The target is a YqzH-like protein from Bacillaceae.

Target sequence: MKNLQDAFYNWLSIKVVSNARPNDKAAQETLAYFDAVLKEDYHVEKILQIEEKEDLYYVHYMHQGEKKSMRFPKELVDFMLQAIEKEPHKYPIIE

Starting minibinder sequence: QISIDEAEKELEKLYKKLAKKLNKKQSKRLKRQFRYLRLFVIEAIYFGKASFEIEKEMLEDFVEKLKKQ

Predicted complex (target, then binder):
Amino acid sequence: MKNLQDAFYNWLSIKVVSNARPNDKAAQETLAYFDAVLKEDYHVEKILQIEEKEDLYYVHYMHQGEKKSMRFPKELVDFMLQAIEKEPHKYPIIE
Amino acid sequence: QISIDEAEKELEKLYKKLAKKLNKKQSKRLKRQFRYLRLFVIEAIYFGKASFEIEKEMLEDFVEKLKKQ
């Protein structure tokens, strides 16, 4: 990951997958990895909420003592979930 | 920039190399999660978001963090 925006993009992509697949322990553990990257490597203090408006996701977070936000096209973020759903036999849920 | 097919082959080589650094418990965890990590790499290449080398660094970091658990 090159920067904070890439780290948040990856985190959000797997967060969407984990939300859609709540019993998928592998997705949960992968989400935990990207959460650790945000918090340990980029010093994100807290992720407050994800807001959906039209064709965008907004991620609201605390960083450097300030409330900040990033936005991402839903089309790009949802790509990972859509790839999984096209080939579900490759991604069995492992509880 | 490599093709998707070339990226898949390089990912398999990298997976085997990284798995050798791990004990049995860690290797099972890597195997379980690698299918999702592979998707991140393939997506980055497909959309031209990053080079394979940058994505390789992510996978190496994942394994290093896994070894510390």
């Amino acid at each position: 990951m090159k920067n904070l925006q890439d780290a948040f993009y990856n985190w959000l992509s797997i967060k969407v997958v984990s939300n859609a697949r709540p019993n998928d322990k592998a997705a949960q553990e992968t989400l935990a990895y990207f959460d650790a990257v945000l918090k340990e490597d980029y010093h994100v203090e807290k992720i407050l909420q994800i807001e959906e408006k039209e064709d965008l996701y907004y991620v609201h977070y605390m960083h450097q003592g300030e409330k900040k936000s990033m936005r991402f096209p839903k089309e790009l973020v949802d790509f990972m979930l859509q790839a999984i759903e096209k080939e579900p036999h490759k991604y069995p849920i492992i509880e | 920039q490599i093709s998707i097919d070339e990226a898949e082959k390089e990912l398999e080589k990298l997976y085997k190399k990284l798995a050798k650094k791990l004990n049995k418990k860690q290797s099972k965890r890597l195997k379980r999660q690698f299918r999702y990590l592979r998707l991140f790499v393939i997506e980055a290449i497909y959309f031209g978001k990053a080079s394979f080398e940058i994505e390789k660094e992510m996978l190496e970091d994942f394994v290093e963090k896994l070894k510390k658990q």

All structures and binding effects described here were predicted by computation, not measured in a laboratory.

The first mutant of the binder, R32K, was expected to be a much weaker binder than the starting design. R32, on the second helix, had formed a salt bridge with target E29 and rested against target I94. Lysine kept only the I94 contact, and binder Q33 also lost its hydrogen bond to the backbone of target T30. Since the charge was unchanged, arginine's longer reach and broad guanidinium group probably mattered. The starting design remained the template, the best design so far and the basis for the next mutant.

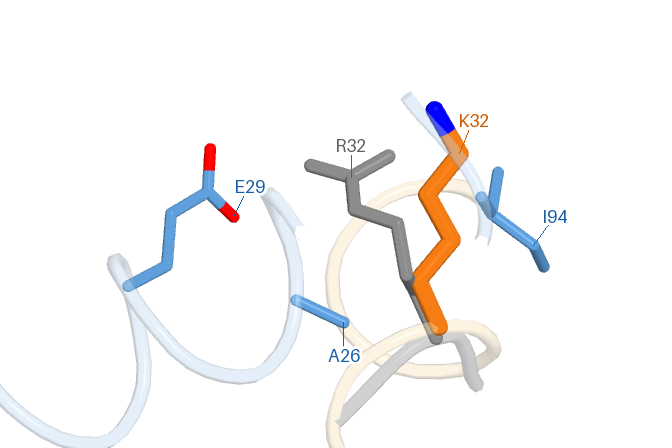
R32K near target A26, E29 and I94, with the old side chain gray, the new one orange and target residues blue. In every panel, a dashed line is a polar contact in that particular model; only those that persist from model to model count as bonds in the text.

K49P also gave a much weaker predicted binder. In the loop after the second helix, K49 had hydrogen-bonded through its backbone to target K2, and had both packed against and hydrogen-bonded to target Y9. The mutant could not be placed reliably on the target. Proline lacks a backbone NH and restricts the chain, so it may have distorted the loop.

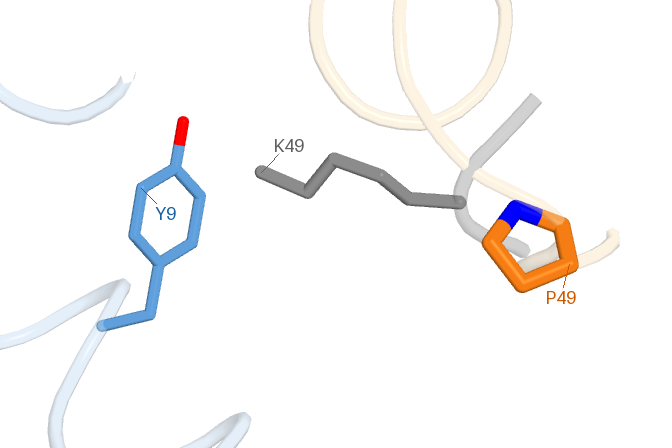
K49P beside target Y9.

With Y36V+F40Q+F62L+K65R, a much weaker binder was expected, and no dependable binding mode emerged. Binder Y36 had hydrogen-bonded to target D24 amid target A26, A27, I84 and Y91, while F40 had lain against target N10, I14, F34 and M80. On the third helix, F62 and K65 had flanked target Y33, with K65 also pairing with target D41. Stripping hydrophobic surface from positions 36 and 40 was a plausible cause, though no mutation could be blamed individually.

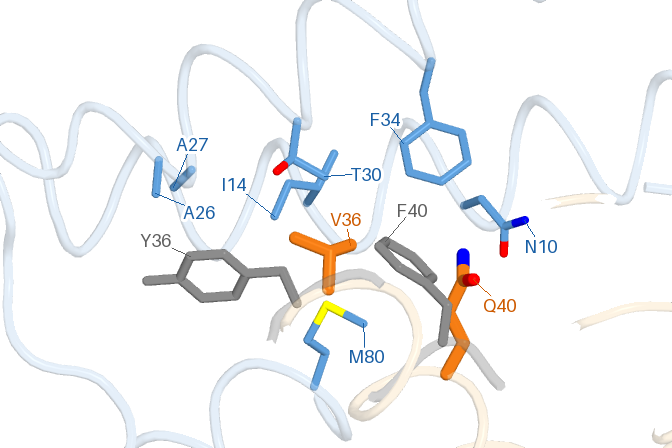
Y36V and F40Q, laid onto the template's pose, with target N10, I14, A26, A27, T30, F34 and M80.

R32Q+R35G+Y36S+E43Y was likewise expected to be a much weaker binder, and its position on the target was uncertain. It removed the charge at 32 and the ring at 36. It also replaced R35, which had contacted target Y91, P92 and I94, and E43, which had hydrogen-bonded to target Y9 and packed against target F79. Glycine might additionally have loosened the helix.

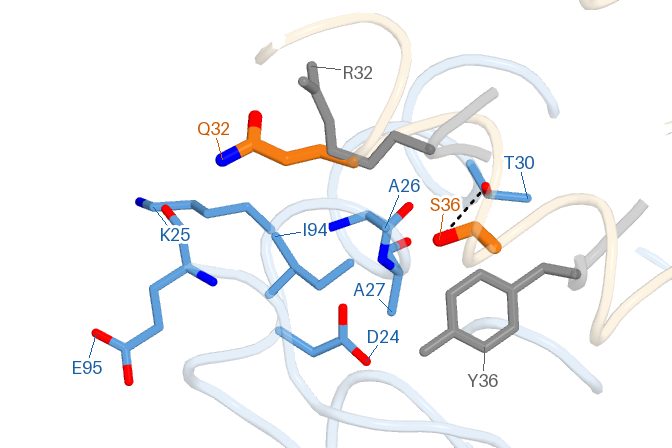
Y36S and R32Q with target D24, K25, A26, A27, T30 and I94.

Q33I was expected to be a stronger binder and became the template. Glutamine, on the second helix, had packed against target E29 and hydrogen-bonded to target T30. Isoleucine kept the packing without the hydrogen bonds. Binder Y36 now touched T30 and binder D61 packed against target Y33, although R32 and R35 lost contact with target I94 and P92, respectively. Burying a polar group costs it its bonds to water, so a nonpolar side chain may have been the more economical fit.

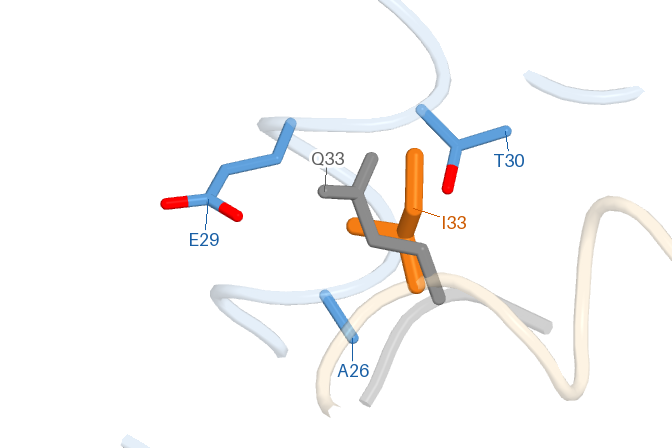
Q33I with target A26, E29 and T30.

R29K left the expected binding strength about the same and was not retained. Arginine and lysine alike only grazed target E29, suggesting that either flexible, positive side chain suited this edge of the interface.

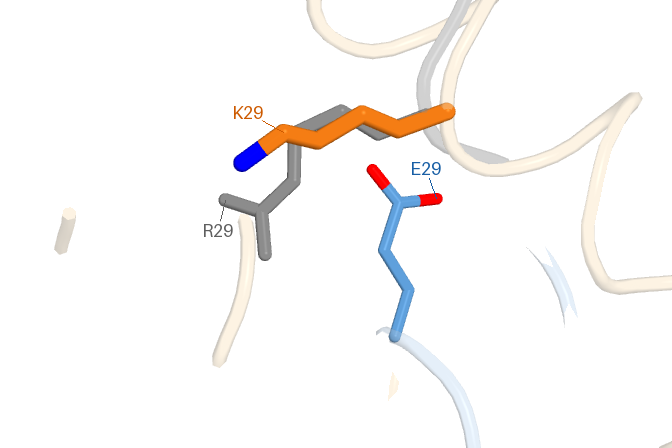
R29K beside target E29.

At the same position, R29F produced what was expected to be a much weaker binder. The ring did pack against target E29, but binder R32, Y36 and F40 lost contact with target A26, T30 and S13, respectively, while Y36, Y46 and F47 gained contacts elsewhere. Closer packing perhaps failed to compensate for losing a positive charge beside a glutamate.

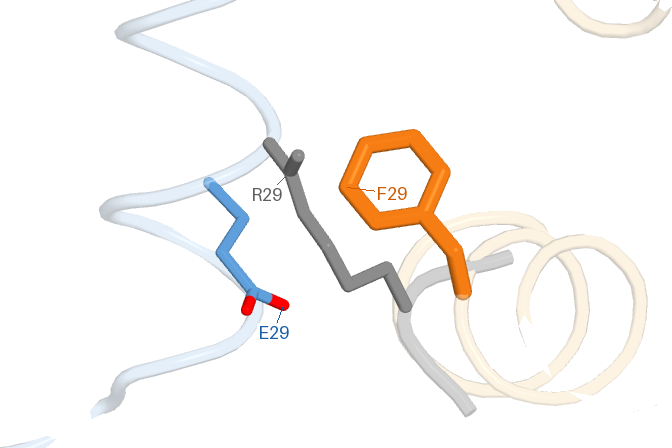
R29F beside target E29.

E43D was expected to be a weaker binder. Aspartate preserved the hydrogen bond to target Y9 and the packing against target Y9 and F79, so its own contacts did not explain the result. Elsewhere, some contacts formed and others, including binder F40 with target S13, disappeared. Aspartate's shorter chain and poorer helix propensity may have contributed.

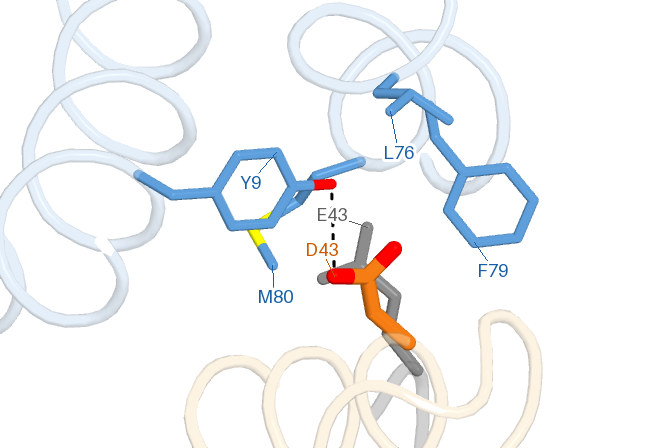
E43D with target Y9, L76, F79 and M80.

A stronger binder was expected from F47M, which became the new template. Near the end of the second helix, phenylalanine had leaned on target F79, whereas methionine lay against target L76. Farther away, binder R29 now packed against target E29, and binder Y36 gained a hydrogen bond to target R21. A flexible hydrophobic chain may have let the helix settle better than a rigid ring did.

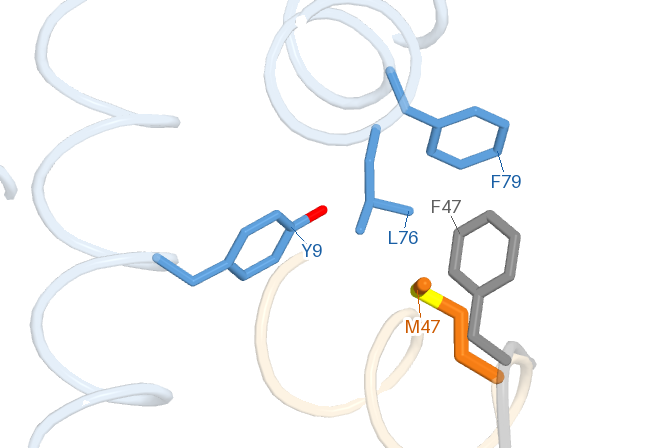
F47M with target Y9, L76 and F79.

E43R was expected to be about as strong a binder as the template, which stayed in place. Arginine exchanged the hydrogen bond to target Y9 for one to target N10, and added target M80 to the packing against Y9 and F79. Meanwhile, binder L37 lost contact with target Y33 and F34. Taken with E43D, this suggested that length mattered more than charge at position 43.

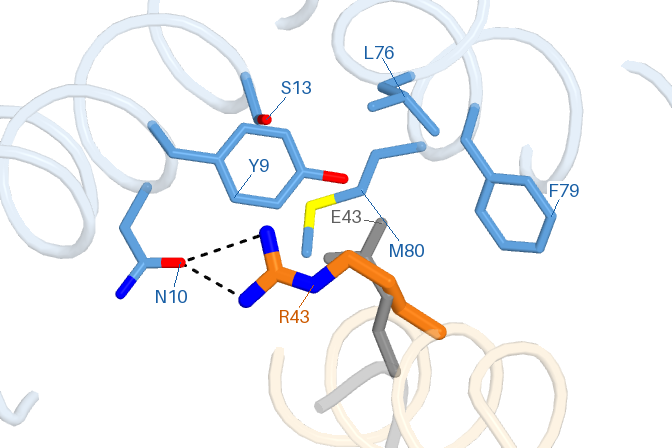
E43R with target Y9, N10, S13, L76, F79 and M80.

For R29N+R32Y+R35I+F40M, the expectation was a much weaker binder. Binder positions 29 and 32 both lost salt bridges to target E29. I35 still touched target Y91 but gave up arginine's salt bridge to target D24 and its contacts with target P92 and I94. M40 kept the phenylalanine's partners except target S13. The loss of charge opposite E29 was a likely contributor, consistent with R32K and R29F, but was not tested separately here.

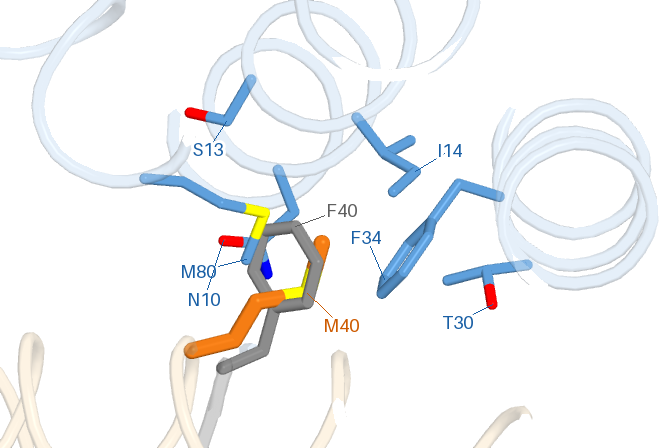
F40M with target N10, S13, I14, T30, F34 and M80.

M58F, on the third helix, was expected to be a much weaker binder. Methionine had packed against target M1 and F34 and made a backbone hydrogen bond to target Y33. Phenylalanine touched all three but lacked that bond, and binder L37 lost contact with Y33 and F34. The bulkier ring may have crowded the neighboring helix away from the target.

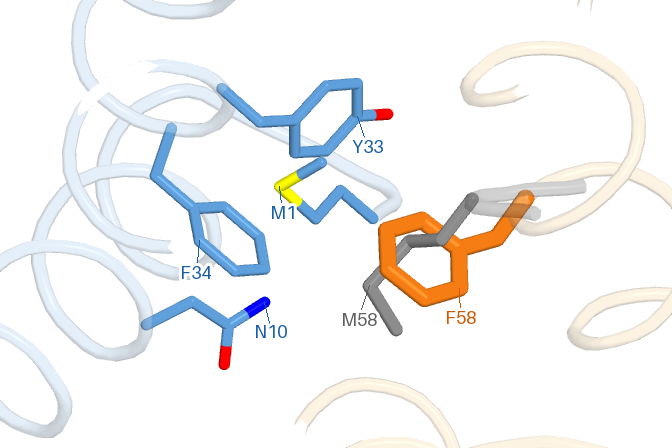
M58F with target M1, N10, Y33 and F34.

I54L yielded a weaker predicted binder. Isoleucine, also on the third helix, had only brushed target M1 and K2, whereas leucine packed against K2. Binder R32, Y36 and I42 gained contacts, but L37 parted from target Y33 and F34, and F40 from target S13. The altered branching may have shifted the helices, though the contacts gave no clear explanation.

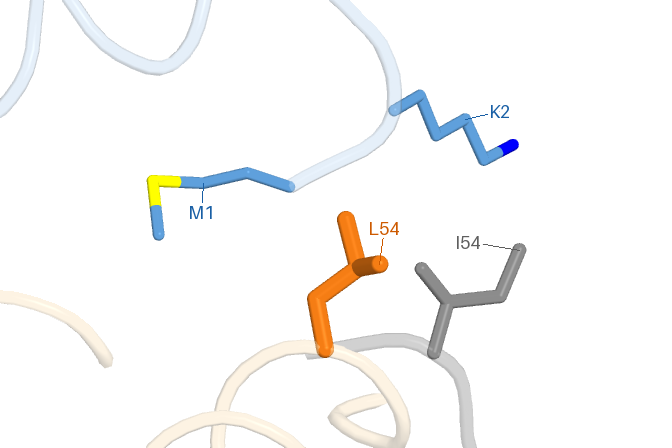
I54L with target M1 and K2.

R29D+R35F+Y36H+E55Y was expected to be a much weaker binder and had no well-defined placement on the target. It put a negative charge where R29 had paired with target E29, and removed the arginine that had paired with target D24. It also shrank Y36, which had hydrogen-bonded to target R21 and D24, and replaced E55, which had hydrogen-bonded to the backbone of target M1. Any of these could have contributed.

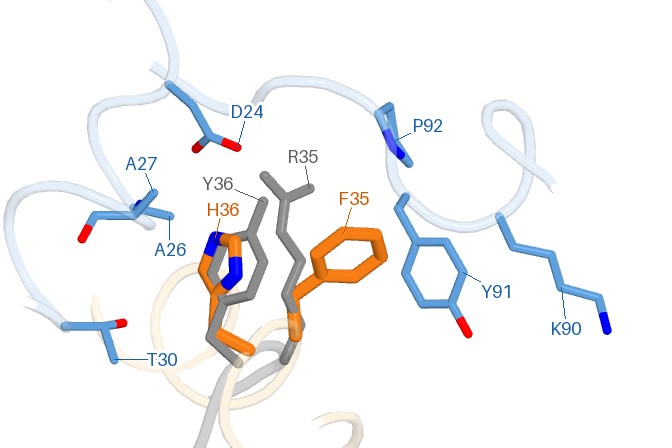
Y36H and R35F with target D24, A26, A27, T30, K90, Y91 and P92.

A weaker binder was expected from L18E+M47F+A50V+E55Q. Position 18, on the first helix, had no lasting target contact in either form, and valine in the loop touched target K2 as alanine had. Q55 lost the hydrogen bond to target M1. F47 touched target L76 and F79, but the contacts of binder R29 and Y36 that had arrived with F47M vanished. This agreed with a preference for methionine at 47, without isolating it.

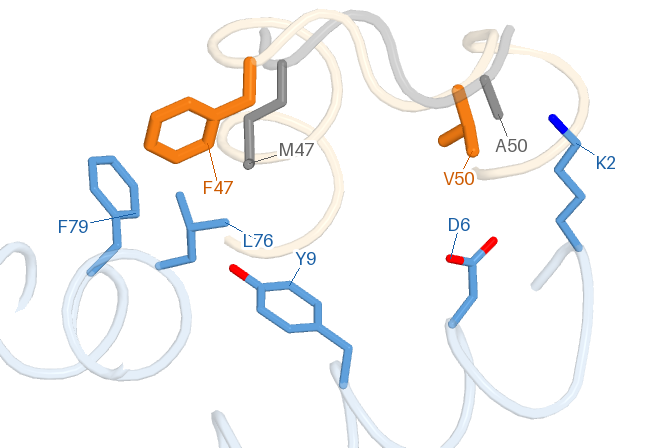
M47F and A50V with target K2, D6, Y9, L76 and F79.

R29K+R35I+F40L+F62L was expected to be a stronger binder and was adopted as the template. K29 packed against target E29 without a salt bridge, and I35 kept only target Y91. L40 retained target N10, F34 and M80 but not S13 or I14, and L62 stayed against target Y33. Binder Y36 gained target M80 and Y91, while R32 now packed against E29. The smaller side chains may have let Y36 seat more fully, but the credit belonged to the set. R35I and F62L had each appeared in much weaker predicted binders, showing how a combination can hide an acceptable mutation.

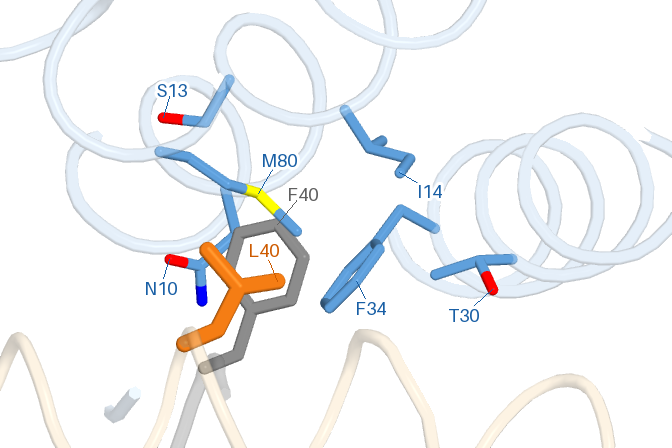
F40L with target N10, S13, I14, T30, F34 and M80.

I35R+E43P+E55A+E57K was expected to be a much weaker binder. R35 regained its hydrogen bond to the backbone of target P92, and P43 touched target F79 as glutamate had. A55 lost the bond to target M1, and position 57 remained out of steady contact. Binder L37, L39 and M47 lost target Y33, A83 and F79, respectively. Proline may have bent the second helix, although the other mutations could not be excluded.

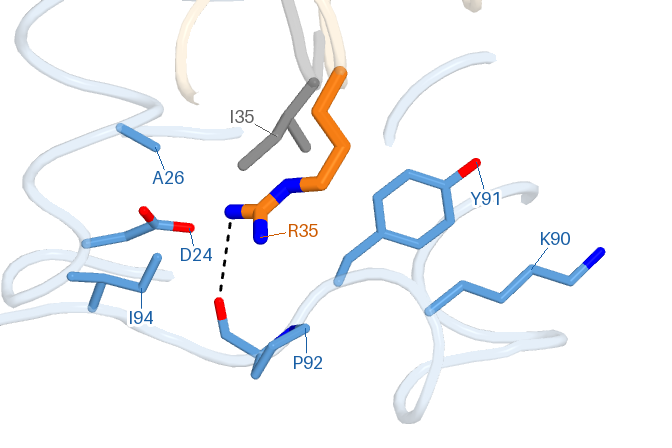
I35R with target D24, A26, K90, Y91, P92 and I94.

The best design overall therefore carried R29K+Q33I+R35I+F40L+F47M+F62L. It had a confidently modelled interface and was expected to be a much stronger binder than the starting design.

Final sequence: QISIDEAEKELEKLYKKLAKKLNKKQSKKLKRIFIYLRLLVIEAIYMGKASFEIEKEMLEDLVEKLKKQ

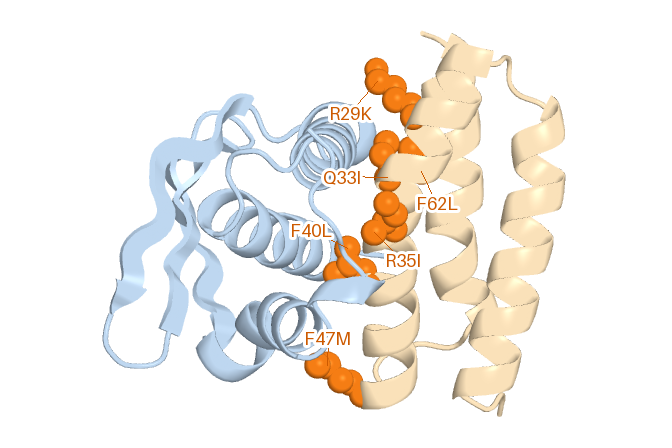
The final complex, with the target pale blue, the binder pale orange and the side chains that differ from the start as orange spheres.

For this target, the predictions favored a helix that laid Y36, L39 and L40 across a largely hydrophobic surface including target I14, F34, M80, I84 and Y91. Tyrosine suited position 36 by combining broad packing with a hydrogen bond to target D24, although it was only ever replaced alongside other mutations. Around this center, the preferred residues were arginine at 32 and a positive side chain at 29, both facing target E29, isoleucine at 33, and methionine at 47 against target L76 and F79. Position 43 accepted a long side chain of either charge, and aliphatic residues at 35, 40 and 62 worked as part of a set. On the third helix, the favored design kept I54, E55 and M58 by the target's N-terminus, D61 and L62 against target Y33, and K65 paired with target D41.

The predictions disfavored phenylalanine at 29 or 58, proline in the loop at 49, and combinations that shrank Y36 or put proline in the second helix. Even the conservative R32K, E43D and I54L were expected to weaken binding, so neither chemical similarity nor an added contact was a dependable guide to a better fit.